Side-chain swaps in a nanobody directed at cytochrome c oxidase subunit 6

The target was mitochondrial cytochrome c oxidase subunit 6 from Neurospora crassa: SEHHEETFEEFTARYEKEFDAVQDVFELQRNLNNAFAYDLVPSPSVLAAALKAARRVNDFPTAVRVFEGIKAKVENKGQYEQYLAELKPLREELGITLKEDLYPEEAN

The starting nanobody, numbered sequentially rather than by an antibody scheme, was: EVQLVESGGRLVRTGGSLRLSCAASGRTFSDQLNGWFRQAPGKEREVVAAIFGIDDNTWHADFVKGRFTISRDNAKNTVYLQMNSLKPEDTAVYYCAALPEDDTSAELPDYWGQGTQVTVSS

Predicted starting complex, target first:
């Protein structure tokens, strides 16, 4: 049939392309809302594209919220830490300070 | 459902100032992305400014930086656009828009007002 379930790889490629095309803060937020509406955790490559888009449109508070979104979607703290580790070079390049780094006692 | 009503558009002289208001009903602005767009005759609608959530983060298009300022009064459920140093090229219908907050569903439509006319004379 013409209708097929989008694979995780197809989802990933589609949203990488969507975030690469973002030119304003409405497009950024719309793509984030749509991507995070799925019952899955976006891959680190999609998140990297979203963070680069946030820098491109000068919307760093949204970049911080991306990490809050991942934290809420993963099954446990270990999975979240794996995402943090994979995205660490980009986070440092972009100067993103996580909420838990600003308020470590609230993160407990 | 959200209804957005713009007001404050009028004729002003070049160099003048004007404040637009956008009152919302049905939802609060406190946790939503809100913005102003404009459309001049024969041109595509373009984003002018945006304001996010509860943290006062704002975004302004390069063509209005230093001249326009978006703000929000959550108690009045109202978003404003302060327009200074107006130029004839700012003449347009200005629209208020809201992007719905979505934490559980796929794409939702944007909400738009009917627009308010701003005319800047030479």

Nothing was measured, and all structures and effects on binding described here are a model's predictions.

Per the model, the first swap, L33M in CDR1, probably enhanced recognition of the target. The starting nanobody could not be placed reliably, whereas the variant settled with Met33 against the target's helical residues Val25, Phe26 and Gln29. The flexible, unbranched methionine may have fitted this partly hydrophobic patch more readily than leucine. The variant became the working design.

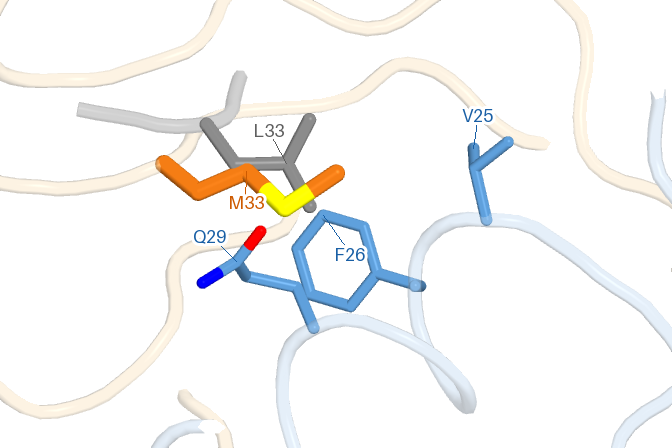
L33M beside target Val25, Phe26 and Gln29, with the old side chain gray, the new one orange and target residues blue. In every panel, a dashed line is a polar contact in that particular model; the text goes by what most predictions agree on, which may be fewer bonds.

Predicted binding by the G35V/E107W variant trailed far behind that of the working design. Gly35 in CDR1 had only grazed target Phe26, as Glu107 in CDR3 had target Asn34, and with both enlarged no dependable binding mode remained. Crowding was plausible, but neither swap could be singled out, and both were dropped.

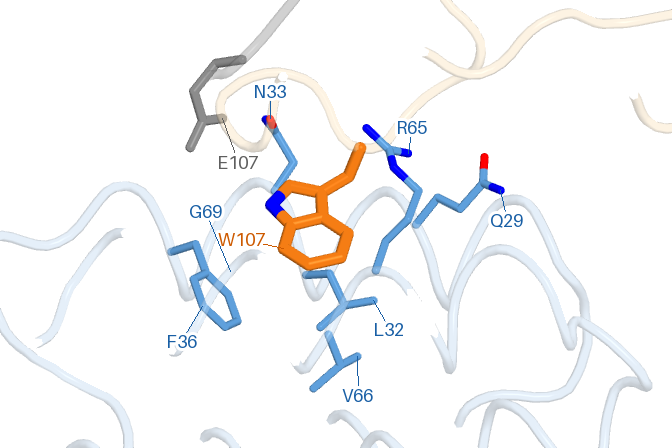
E107W, with the old binder laid onto the new pose, among target residues including Gln29, Asn33, Phe36 and Arg65.

For the F52M variant, modelled binding deteriorated. Phe52 in CDR2 had lightly touched target Gln29, Asp59, Thr62 and Arg65, while methionine reached only Asp59 and Arg65. The binder's Trp59 also lost its packing on target Asp59 and its hydrogen bonds to the backbone of target Val57 and Asn58. New contacts from binder Glu107 to target Tyr15 and Asn34 apparently did not compensate, and Phe52 stayed.

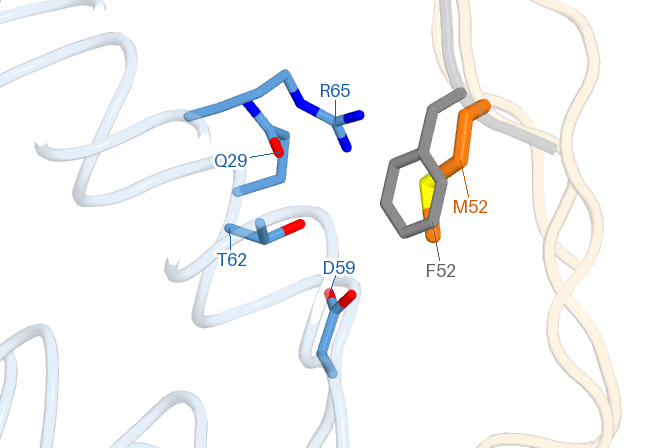
F52M with target Gln29, Asp59, Thr62 and Arg65.

M33N/F52D was predicted to render the nanobody far less potent at binding than the working design. The variant had no settled position on the target and was discarded. Replacing two hydrophobic side chains with short polar ones presumably removed packing surface and raised the cost of shedding water.

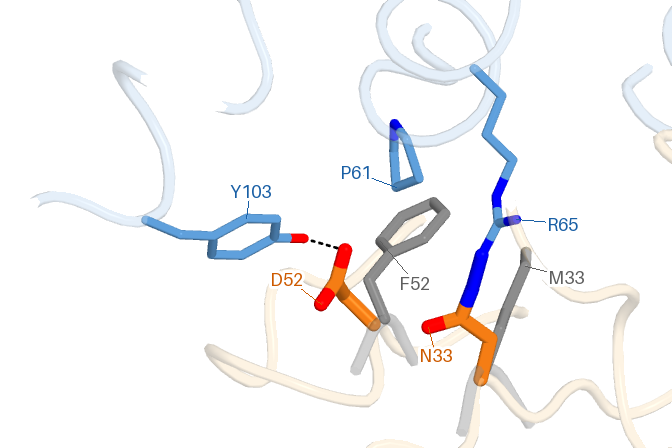
M33N/F52D, with the old binder laid onto the new pose, near target Pro61, Arg65 and Tyr103.

For M33Y/F52T, the computed verdict was a probable loss. Tyr33 kept methionine's packing partners, reached target Asp59, and hydrogen-bonded to both Asp59 and Thr62, but Thr52 merely brushed target Arg65. Despite some gains elsewhere, binder Trp59 and Leu99 no longer lay against target Asp59 and Arg30, respectively. Extra hydrogen bonds thus did not ensure a better prediction, and the pair was set aside.

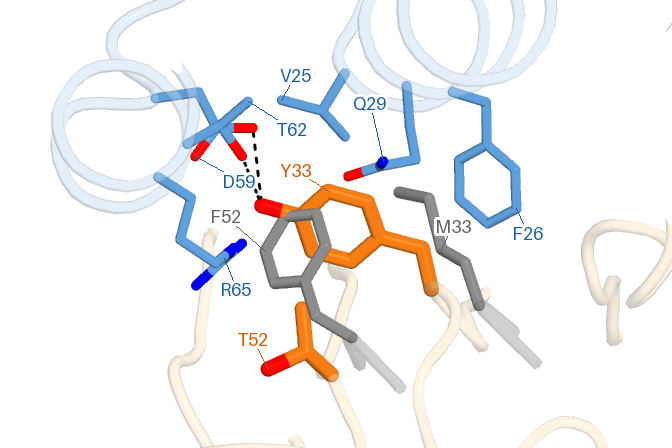
M33Y/F52T with target Val25, Phe26, Gln29, Asp59, Thr62 and Arg65.

In this model, M33L/F52I appeared to leave the nanobody far worse at binding. No reliable placement survived, although both side chains remained hydrophobic, which suggested that shape mattered as well. The working design still carried L33M alone.

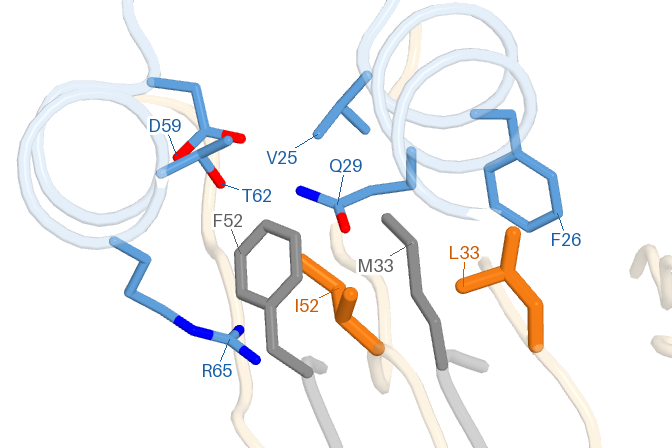
M33L/F52I with target Val25, Phe26, Gln29, Asp59, Thor62 and Arg65.

According to the model, N57T/L108M slightly enhanced recognition. In CDR2, Asn57 had skimmed target Pro61 and Arg65, whereas Thr57 rested against Pro61, perhaps because its methyl group suited the nonpolar ring. Position 108 in CDR3 made no lasting target contact with either side chain. That made Thr57 the likelier contributor, though it was not tested alone, and both swaps were carried forward.

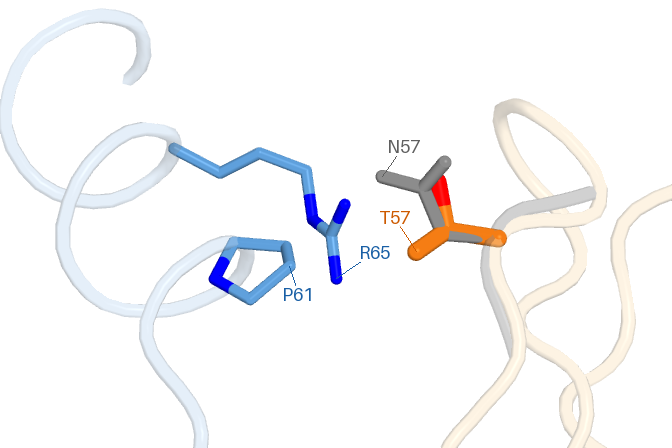
N57T with target Pro61 and Arg65.

Computed binding by the I54S variant fell far short of the working design's. Ile54 in CDR2 had leaned on target Arg65, and with serine the nanobody could no longer be positioned with confidence. Arginine offers a hydrocarbon stem as well as a charge, and a small polar residue probably could not cover it. Ile54 was retained.

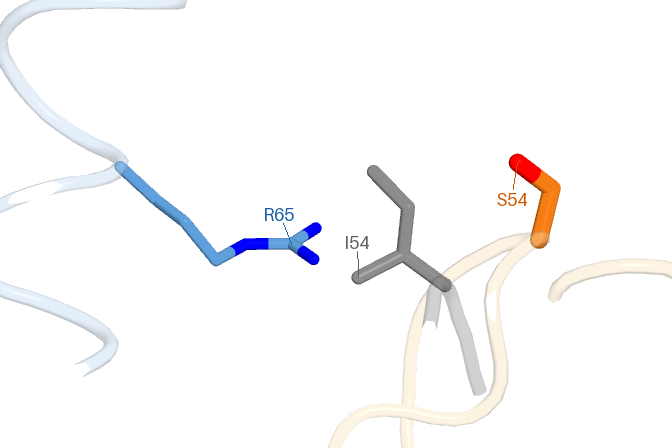
I54S with target Arg65.

For the M33L/A106G variant, predicted binding persisted essentially unchanged. Leu33 kept target Val25 and Phe26 but not Gln29, and Gly106 in CDR3 lost the backbone hydrogen bond from Ala106 to target Asn34. Binder Thr57 and Leu99 also lost packing, possibly offset by new contacts from binder Gln32 to target Gln29 and Asn33 and from binder Asp102 to the same Asn33. Leucine was therefore tolerable at position 33 in this background, but the variant was not adopted.

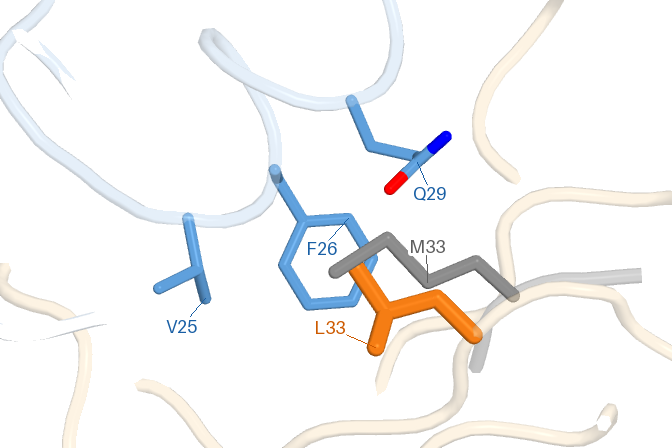
M33L with target Val25, Phe26 and Gln29.

D110N was expected to leave the nanobody about as potent at binding as the working design. Asp110 in CDR3 had formed a salt bridge with target Arg30, while neutral Asn110 only grazed Arg30 and Phe26. The bridge from binder Asp55 to target Arg65 also disappeared, but binder Phe37, Val47 and Asp62 gained contacts with target Asp24, Val25 and Asn58, respectively. The charge at position 110 seemed dispensable, and the working design stood.

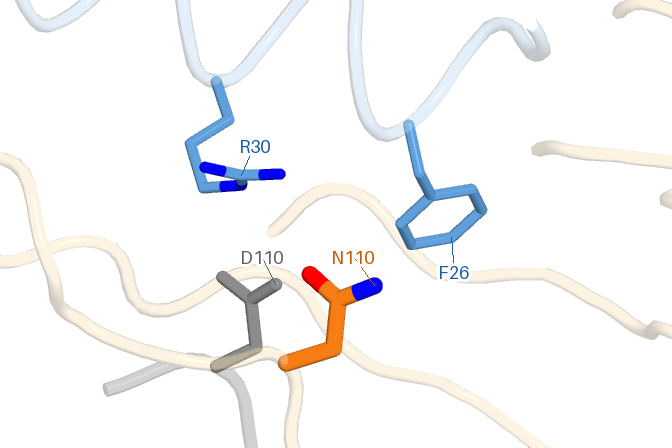
D110N with target Phe26 and Arg30.

The model's verdict on N34M was neutral. Asparagine and methionine at this CDR1 position both made only marginal contact with target Phe26, suggesting a peripheral role. Binder Glu101 gained packing on target Asn33, while binder Ala106 lost its hydrogen bond to the target's Asn34. The swap was not kept.

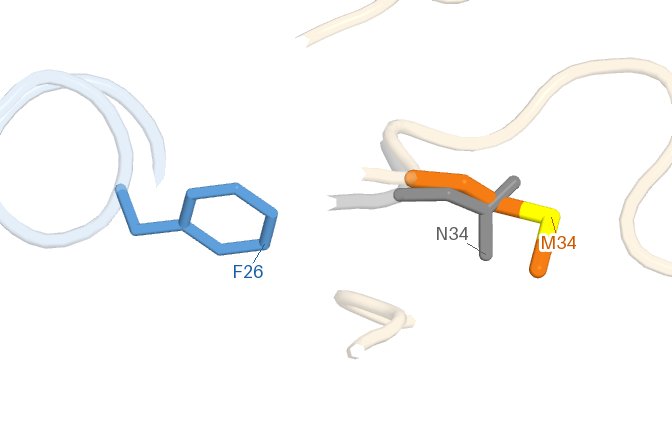
N34M with target Phe26.

In the model, D103A appeared to make the nanobody worse at binding. Asp103 in CDR3 had scarcely reached target Ala37, and alanine made similarly faint contact with target Asn33, Asn34 and Ala37. Binder Val47 left target Asp24, while binder Phe52 and Pro100 gained contacts. These shifts did not clearly explain the loss, and Asp103 remained.

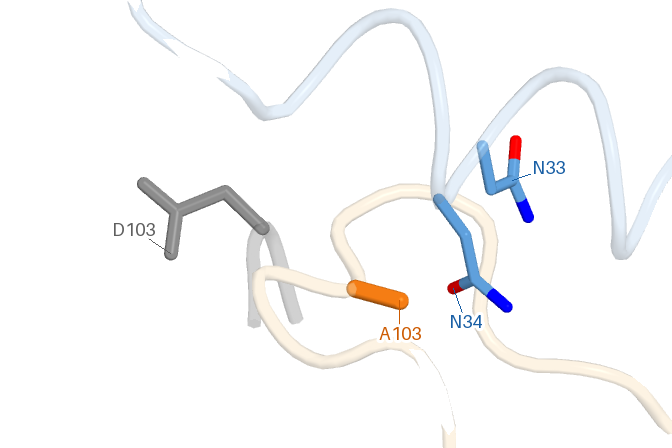
D103A with target Asn33 and Asn34.

Per the model, F52W probably strengthened recognition of the target. Phe52 had by then been packed against target Arg65 alone, whereas Trp52 also covered Val25 and Asp59 and hydrogen-bonded to Gln29. The indole offers a broader aromatic face and an NH donor, a plausible match for this mixed polar and nonpolar surface, and one consistent with the poorer showing of every nonaromatic variant here. Binder Gln32 gained contacts with target Gln29 and Asn33, although binder Leu99 left target Arg30. The swap joined the working design.

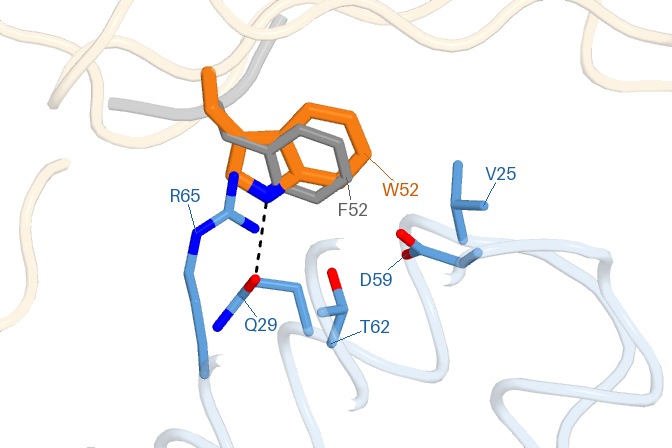
F52W with target Val25, Gln29, Asp59, Thr62 and Arg65.

Modelled binding by the A106H variant resembled that of the working design. Ala106 had lain against target Tyr38 and bonded through its backbone to target Asn34. Histidine gave up that bond while packing against Ala37 as well as Tyr38, an apparently even exchange, and alanine was kept.

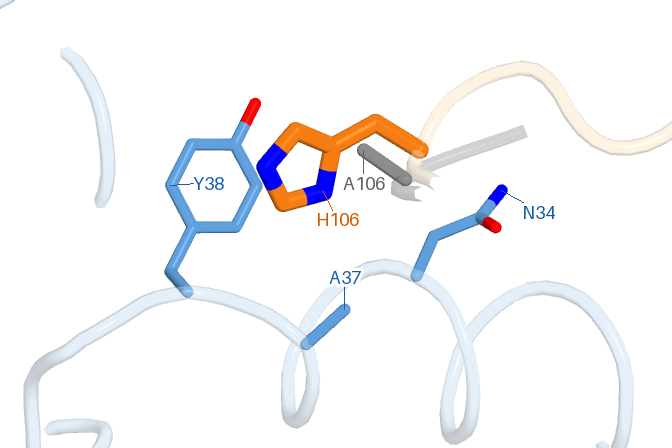
A106H with target Asn34, Ala37 and Tyr38.

For the D102L variant, binding was predicted to deteriorate. Leu102 in CDR3 sat against target Asn33, which aspartate had only brushed, and binder Val47, Leu99 and Ser105 added contacts. However, binder Gln32 lost its packing on target Gln29, and binder Trp59 its hydrogen bond to the backbone of target Val57. Those losses, or a nonpolar group beside a polar amide, may have outweighed the gains. The swap was rejected.

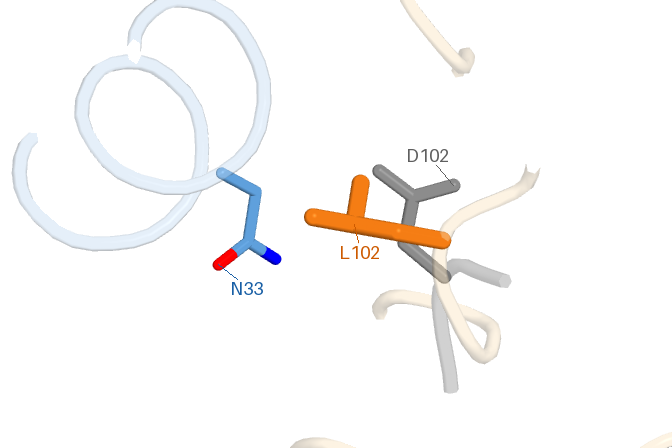
D102L with target Asn33.

Q32N/D110N was predicted to render the nanobody slightly more potent at binding than the working design. The shorter Asn32 in CDR1 preserved the hydrogen bond to target Asn33 but no longer packed against Gln29. Asn110 again surrendered the salt bridge to target Arg30, against which binder Leu99 now settled once more. D110N alone had been neutral in an earlier background, so the small gain could not be firmly assigned to either swap. Both were kept.

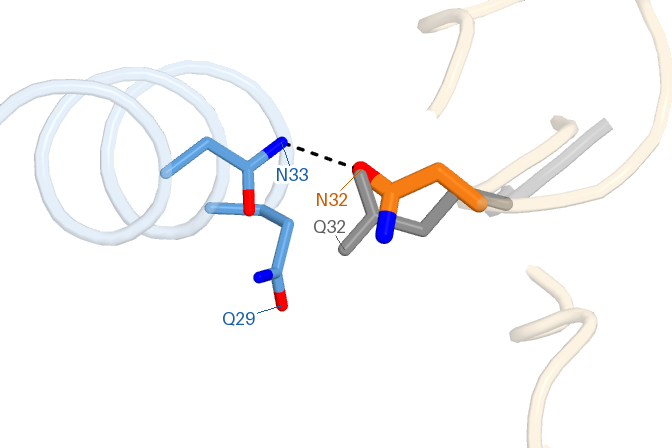
Q32N with target Gln29 and Asn33.

The best design overall thus carried Q32N/L33M/F52W/N57T/L108M/D110N. It was predicted to bind far better than the starting nanobody, through an interface modelled with moderate confidence.

Its sequence was: EVQLVESGGRLVRTGGSLRLSCAASGRTFSDNMNGWFRQAPGKEREVVAAIWGIDDTTWHADFVKGRFTISRDNAKNTVYLQMNSLKPEDTAVYYCAALPEDDTSAEMPNYWGQGTQVTVSS

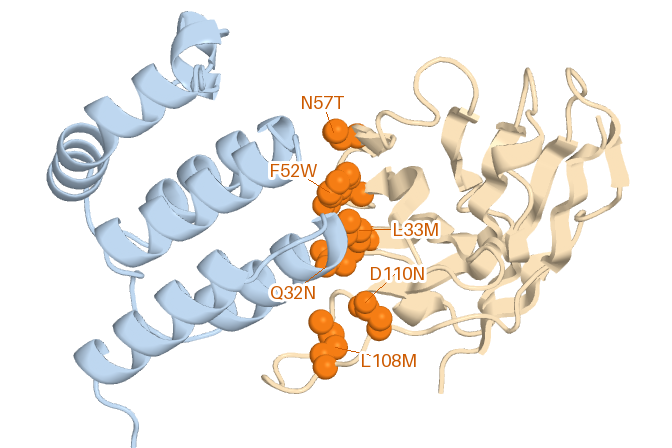
The final complex, with the target pale blue, the binder pale orange and side chains that differ from the start as orange spheres.

Taken together, the predictions favored a binder that covered target Val25 and Phe26 with hydrophobic side chains, here Met33, Phe37, Trp52, Trp59, Ala97 and Leu99. Methionine was the most dependable choice at position 33, and position 52 preferred an aromatic ring, best of all tryptophan. Around target Pro61 and Arg65, the favored CDR2 had a hydrophobic Ile54, a salt-bridging Asp55 and a Thr57 able both to pack and to hydrogen-bond. Further hydrogen bonds came from binder Asn32 to target Asn33, from Trp59 to the backbone of target Val57 and Asn58, and from the Ala106 backbone to target Asn34, although binder positions 34, 106 and 110 tolerated change. The predictions argued against nonaromatic residues at 52, serine at 54, enlarging 35 and 107 together, and nonpolar replacements for the binder's Asp102 or Asp103.